The starting design was a 64-residue minibinder that laid two helices against a mostly helical face of an anti-sigma factor antagonist from Actinocatenispora.

Target sequence: MSRPTFELARADRDELAVLTVSGDIDVDTAWRLREELTTALAERDAVVEMSGVDFLDSTGLGVLVAGYQQGRNSGHRLAIAAAPRRVLDILELTQLTTIFNLYPDLDEAIEALLGSASSAG

Starting binder: SLEQLVKDWKEPIAFVKKRIRELEYESRILGKDFAAIIRLLKGLLAFSKGELKGAQEAYAAQQQ

The predicted pose of the binder on its target:
């Protein structure tokens, strides 16, 4: 069976950008995620939903770190939702869990971001 | 600012270098095979150094 193709979709929820990514995040595909993260985090908080991610290499990790840094510079938060076990293992062994805001599913990530900041005004 | 971008990338670089050293030590002491994770981190280090170099070059060009 052939591998699924990399897919990336954006669907905003009120003040949040929600980026759903699937397949392999690697040197060939990660630039697409970087562009969407940079665009979104310049304007609002963003969630990357990763339940469909099959593989994450060092370039993919670098793009997530760059997204986190973009958010810090813009005053916006990056959350990672529904990362599969293999991705979580990588984040734990690398200790990048100390950098990223991780949530077990998309609804929890959205709730955390909307509940903490968006209604303040 | 380009100066802030340079500073921002130094922190992840230092973090990744430290984590590589810790895993290399743990591999030796515990006899565990961390080779795949260390290779991943070395790739992330190279990525981060590329980002820093790009920011430094842009900053240097601005100084001229």

All structures and outcomes here were computed, and none was tested by experiment.

On the binder's first helix, W9 rested on target V65 and A66, and F15 on Q95 and L96. D8 made a backbone hydrogen bond with Q69, E11 paired with R72, and R19 hydrogen-bonded to the backbone of L93. On the second helix, I37, L40, L41 and L44 together covered target L61, I90, L93 and T94. F47 lay over G62 and V63, and E51 formed a salt bridge with R34.

## Mutant 1

F34→Y appeared inconsequential for predicted binding. Neither ring at this binder loop position made lasting contact with the target, so the added hydroxyl had no evident partner.

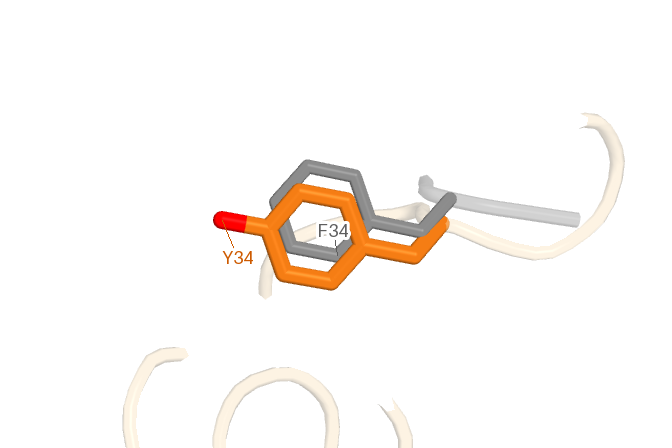
Binder F34→Y, with no target residue near enough to draw; close-ups show old side chains gray, new ones orange and target residues blue. Throughout, dashed lines are the polar contacts of just the one model drawn; the text goes by what most predictions agree on, which may be fewer bonds.

## Mutant 2

With F15→Y + L44→Y, the target was predicted to be held far more weakly. Y15 added hydrogen bonds to target Q95, and Y44 spread from L61 onto G62 and V65, while binder L40 lost L61. A bulky, polar tyrosine may have suited that greasy patch poorly, but neither swap was tested alone.

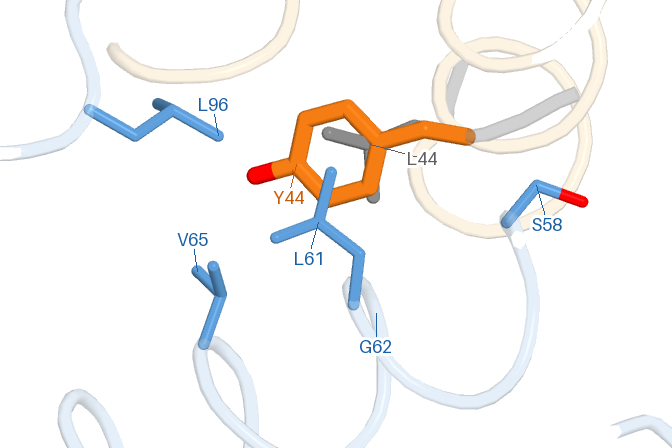
Binder L44→Y beside target L61, G62 and V65.

## Mutant 3

Against the running best, R19→K + I37→A was computed to bind much more weakly. Lysine hydrogen-bonded to target Q95 but gave up arginine's bond to the L93 backbone and its contact with T94. Alanine kept L93 but no longer reached I90 or T94. Either loss could have mattered.

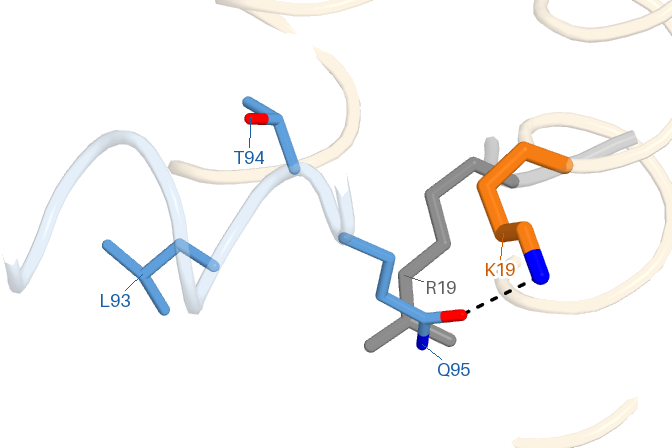
Binder R19→K near target L93, T94 and Q95.

## Mutant 4

R19→M + L40→F left the modelled complex far less stable, with no reliable placement of the binder. Methionine cannot donate arginine's hydrogen bond, and phenylalanine may have crowded leucine's seat against target D57, S58, L61 and I90. Both explanations remained conjecture.

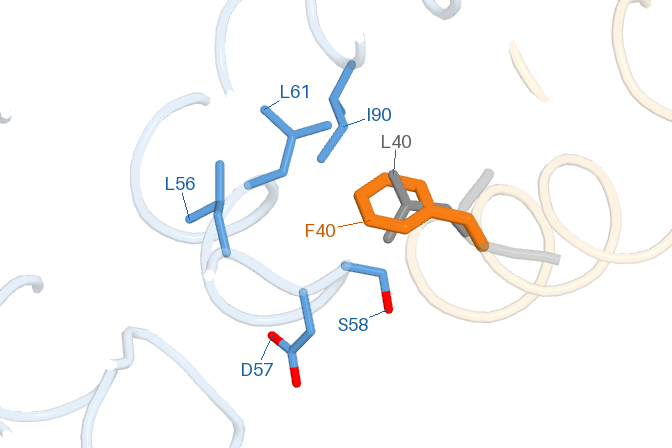
Binder L40→F with target D57, S58, L61 and I90.

## Mutant 5

For L23→Y, the predicted interface bound worse. The first-helix leucine had only grazed target L93, whereas tyrosine leaned on it and hydrogen-bonded to its backbone. Binder R19 lost contact with T94, suggesting that the ring disturbed its neighbor.

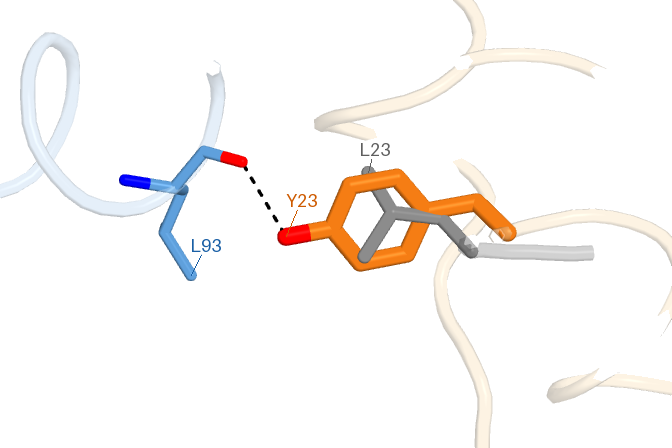
Binder L23→Y next to target L93.

## Mutant 6

I13→V + Q62→E appeared beneficial to predicted binding and became the running best. Neither binder position, on the first and second helix respectively, touched the target consistently before or after. The contacts did not explain the gain, and neither swap could be credited alone.

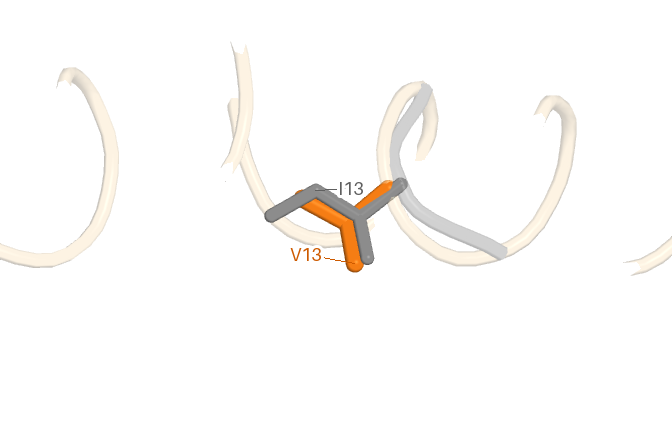
Binder I13→V, with no target residue within drawing range.

## Mutant 7

With W9→H + F15→R, a far weaker hold on the target was expected. Tryptophan's packing against target V65, A66 and Q69 gave way to a histidine hydrogen bond with R72, and arginine merely brushed Q95 and T98. The binder shifted, gaining second-helix contacts but losing the D8 and E11 links to target Q69 and R72. The large aromatics had probably anchored the first helix.

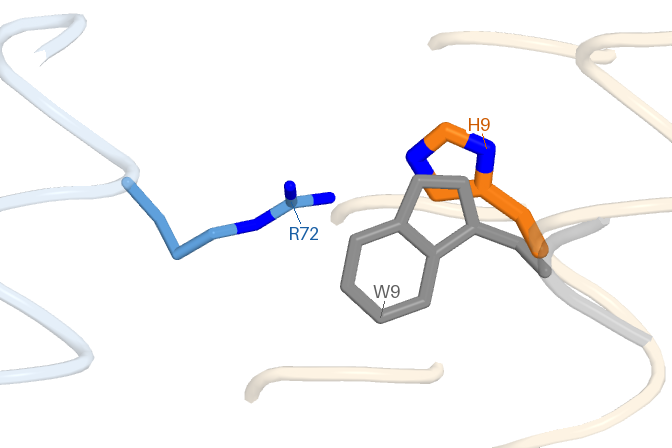
Binder W9→H near target R72, with the old binder laid onto the new pose.

## Mutant 8

E51→S was predicted to bind more weakly than the running best. Short, uncharged serine scarcely reached target R34. The lost salt bridge apparently outweighed new packing by binder P12 and F15.

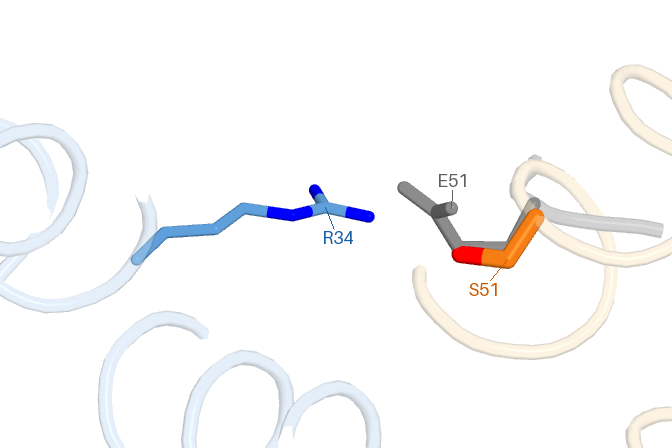
Binder E51→S opposite target R34.

## Mutant 9

With L5→Y, the modelled complex was about as stable as before. Leucine, early in the first helix, had skimmed target N73. Tyrosine lay against Q69 and N73, and binder F15 gained I99, but covering this polar rim seemed to add little.

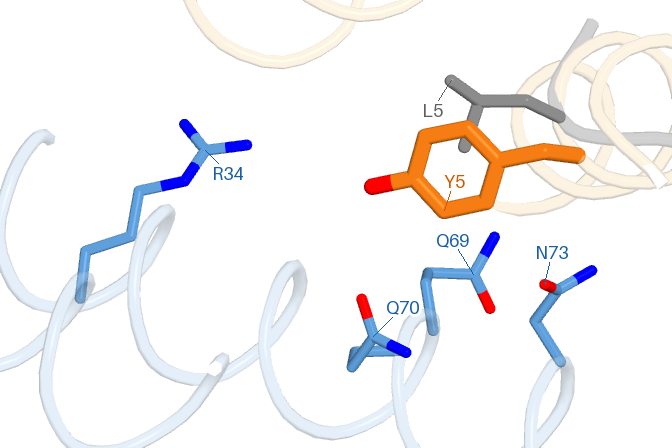
Binder L5→Y near target Q69, Q70 and N73.

## Mutant 10

For L30→E, the computed interface bound essentially no differently. This first-helix position had no persistent target contact in either form, which probably let it accept a charge.

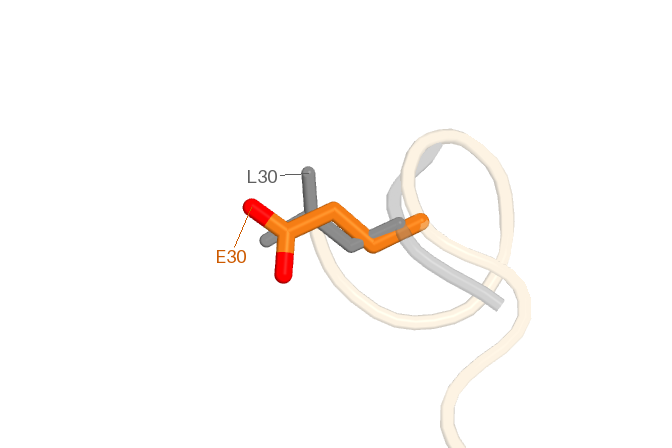
Binder L30→E, with no target residue close enough to show.

## Mutant 11

D8→N appeared to matter little for predicted binding. Asparagine kept the backbone hydrogen bond with target Q69 and lost the bond that aspartate made to N73 in the running best. That bond and the negative charge seemed dispensable.

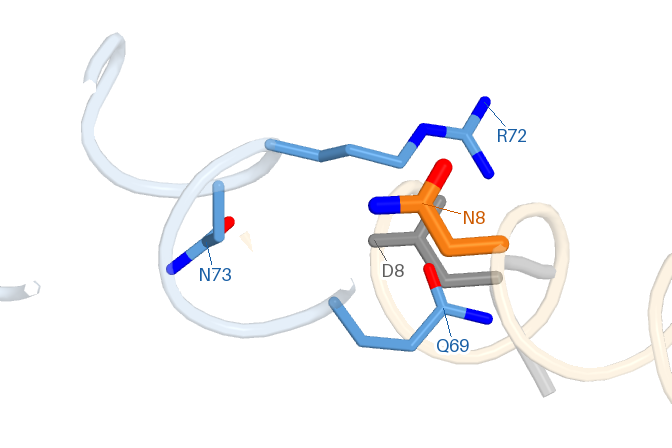
Binder D8→N among target Q69, R72 and N73.

## Mutant 12

With G43→F, the target was expected to be held much more weakly. The second-helix glycine had sat just at the edge of target S58. Phenylalanine pressed on S58 and T59 and binder F47 gained A66, but binder P12 lost V65 and L40 lost D57. The ring may have wedged the surfaces apart.

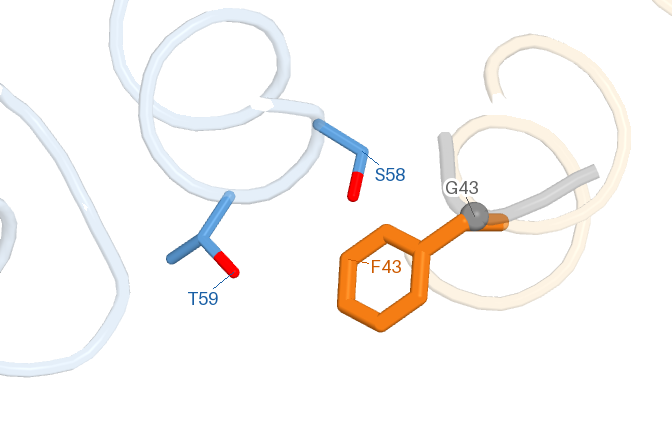
Binder G43→F against target S58 and T59.

## Mutant 13

P12→F was computed to bind more tightly and became the running best. Proline had touched only target V65, whereas phenylalanine also reached L96 and I99. Binder F15 and F47 extended their packing, although L40 lost D57 and L61. The ring plausibly filled an underused hydrophobic patch, and removing proline may also have steadied the first helix.

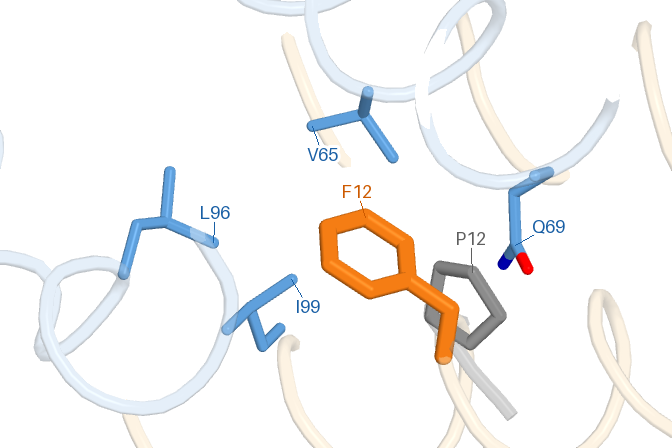
Binder P12→F with target V65, Q69, L96 and I99.

## Mutant 14

S1→G + E51→D left predicted stability about unchanged. Glycine at the binder's N terminus preserved the backbone hydrogen bond with target N73, and aspartate retained the salt bridge to R34. The pair was not carried forward.

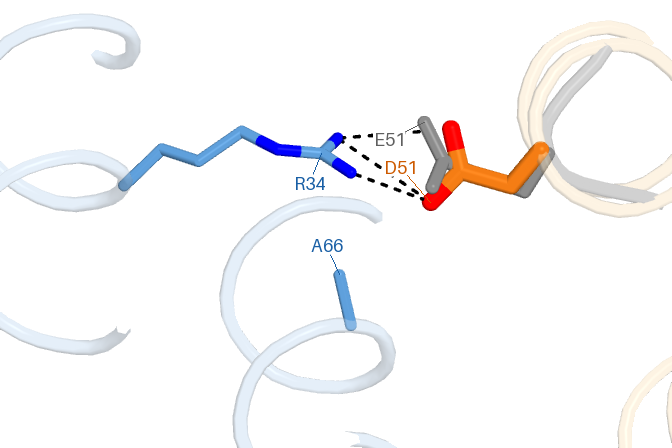
Binder E51→D, from the paired swap, near target R34 and A66.

## Mutant 15

For E51→D alone, the modelled interface bound far worse, although the salt bridge to target R34 persisted. Aspartate's shorter reach was not a sufficient explanation, since the same swap had been tolerated alongside S1→G. The contacts did not account for the difference.

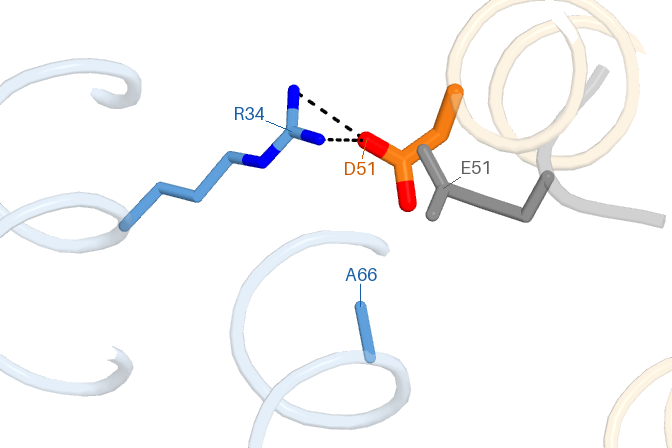
Binder E51→D alone, near target R34 and A66.

## Mutant 16

F12→K + I37→L appeared strongly detrimental to predicted binding. Lysine kept target I99 and touched Q69, but abandoned V65 and L96 and brought a positive charge near R72. Leucine retained isoleucine's contacts with L93 and T94, making lysine the likelier, though unproven, cause.

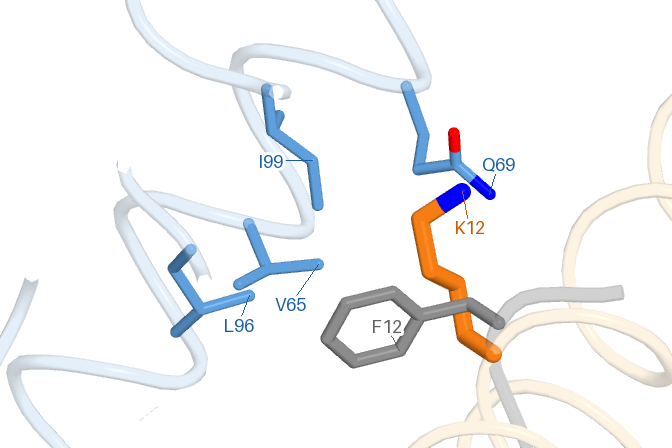
Binder F12→K with target V65, Q69, L96 and I99.

## Mutant 17

With I37→T, the target was predicted to be held about equally tightly. Threonine kept target L93 but not T94. Binder L40 regained D57 and L61, while F15 lost L96. A smaller, more polar side chain seemed acceptable here, perhaps because L40 compensated.

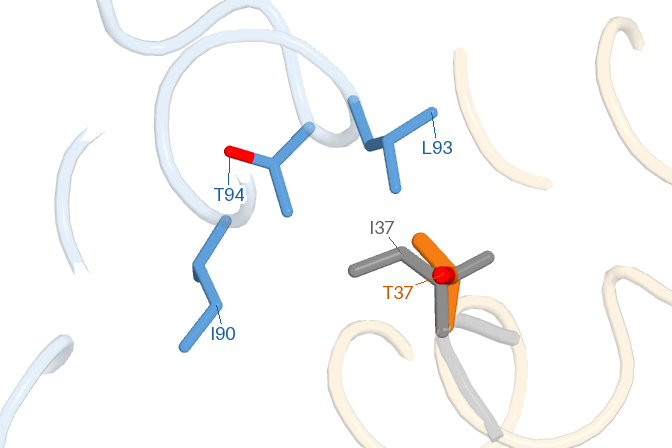
Binder I37→T near target I90, L93 and T94.

## Mutant 18

I37→F + G43→A was computed to bind more weakly than the running best. Phenylalanine touched target L93 without T94, alanine only skirted S58 as glycine had, and binder F47 lost A66. Threonine had shed T94 harmlessly, so added bulk at either position was a more plausible cause.

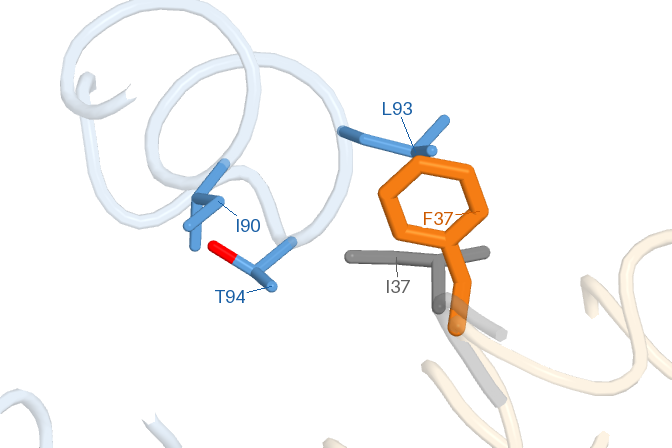
Binder I37→F near target I90, L93 and T94.

## Mutant 19

R19→P made the predicted complex far less stable, and no trustworthy pose emerged. Proline could not replace arginine's hydrogen bond to the target L93 backbone or its reach to T94 and Q95, and it may also have distorted the first helix.

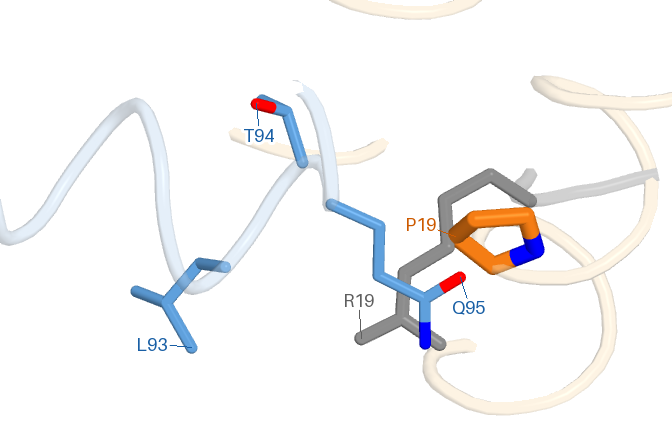
Binder R19→P near target L93, T94 and Q95, with the variant laid onto the earlier design's pose.

## The best design and the target's preferences

The best design carried P12→F + I13→V + Q62→E. Its interface was modelled with confidence, and it was predicted to bind far better than the start.

Final binder: SLEQLVKDWKEFVAFVKKRIRELEYESRILGKDFAAIIRLLKGLLAFSKGELKGAQEAYAAEQQ

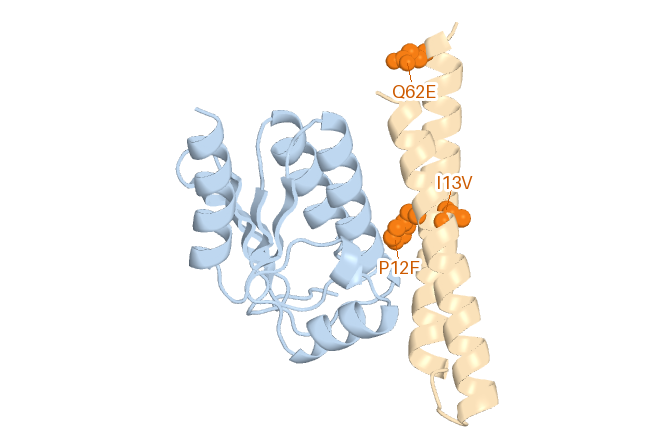
The final complex, with the target pale blue, the binder pale orange and side chains that differ from the start as orange spheres.

The predictions favored large aromatics at binder positions 9, 12 and 15, covering target V65, A66, L96 and I99, although only F12 was tested in isolation. On the second helix, the best design kept leucines at 40, 41 and 44 against target I90, T94 and L61, and F47 over G62, V63 and A66. Binder position 37 accepted isoleucine or threonine.

Among the binder's polar residues, the predictions favored arginine at 19, bonded to the target L93 backbone, and glutamate at 51, facing R34; aspartate there gave inconsistent results. Binder positions 5, 8, 30 and 34 tolerated the swaps tried.

The predictions argued against bulky rings at binder positions 23 and 43 and proline at 19. From paired swaps, they also cautioned against rings at 40 and 44 and positive charges at 12 and 15. Extra contacts were not enough: those that accompanied a predicted gain lay mainly on the target's hydrophobic patch.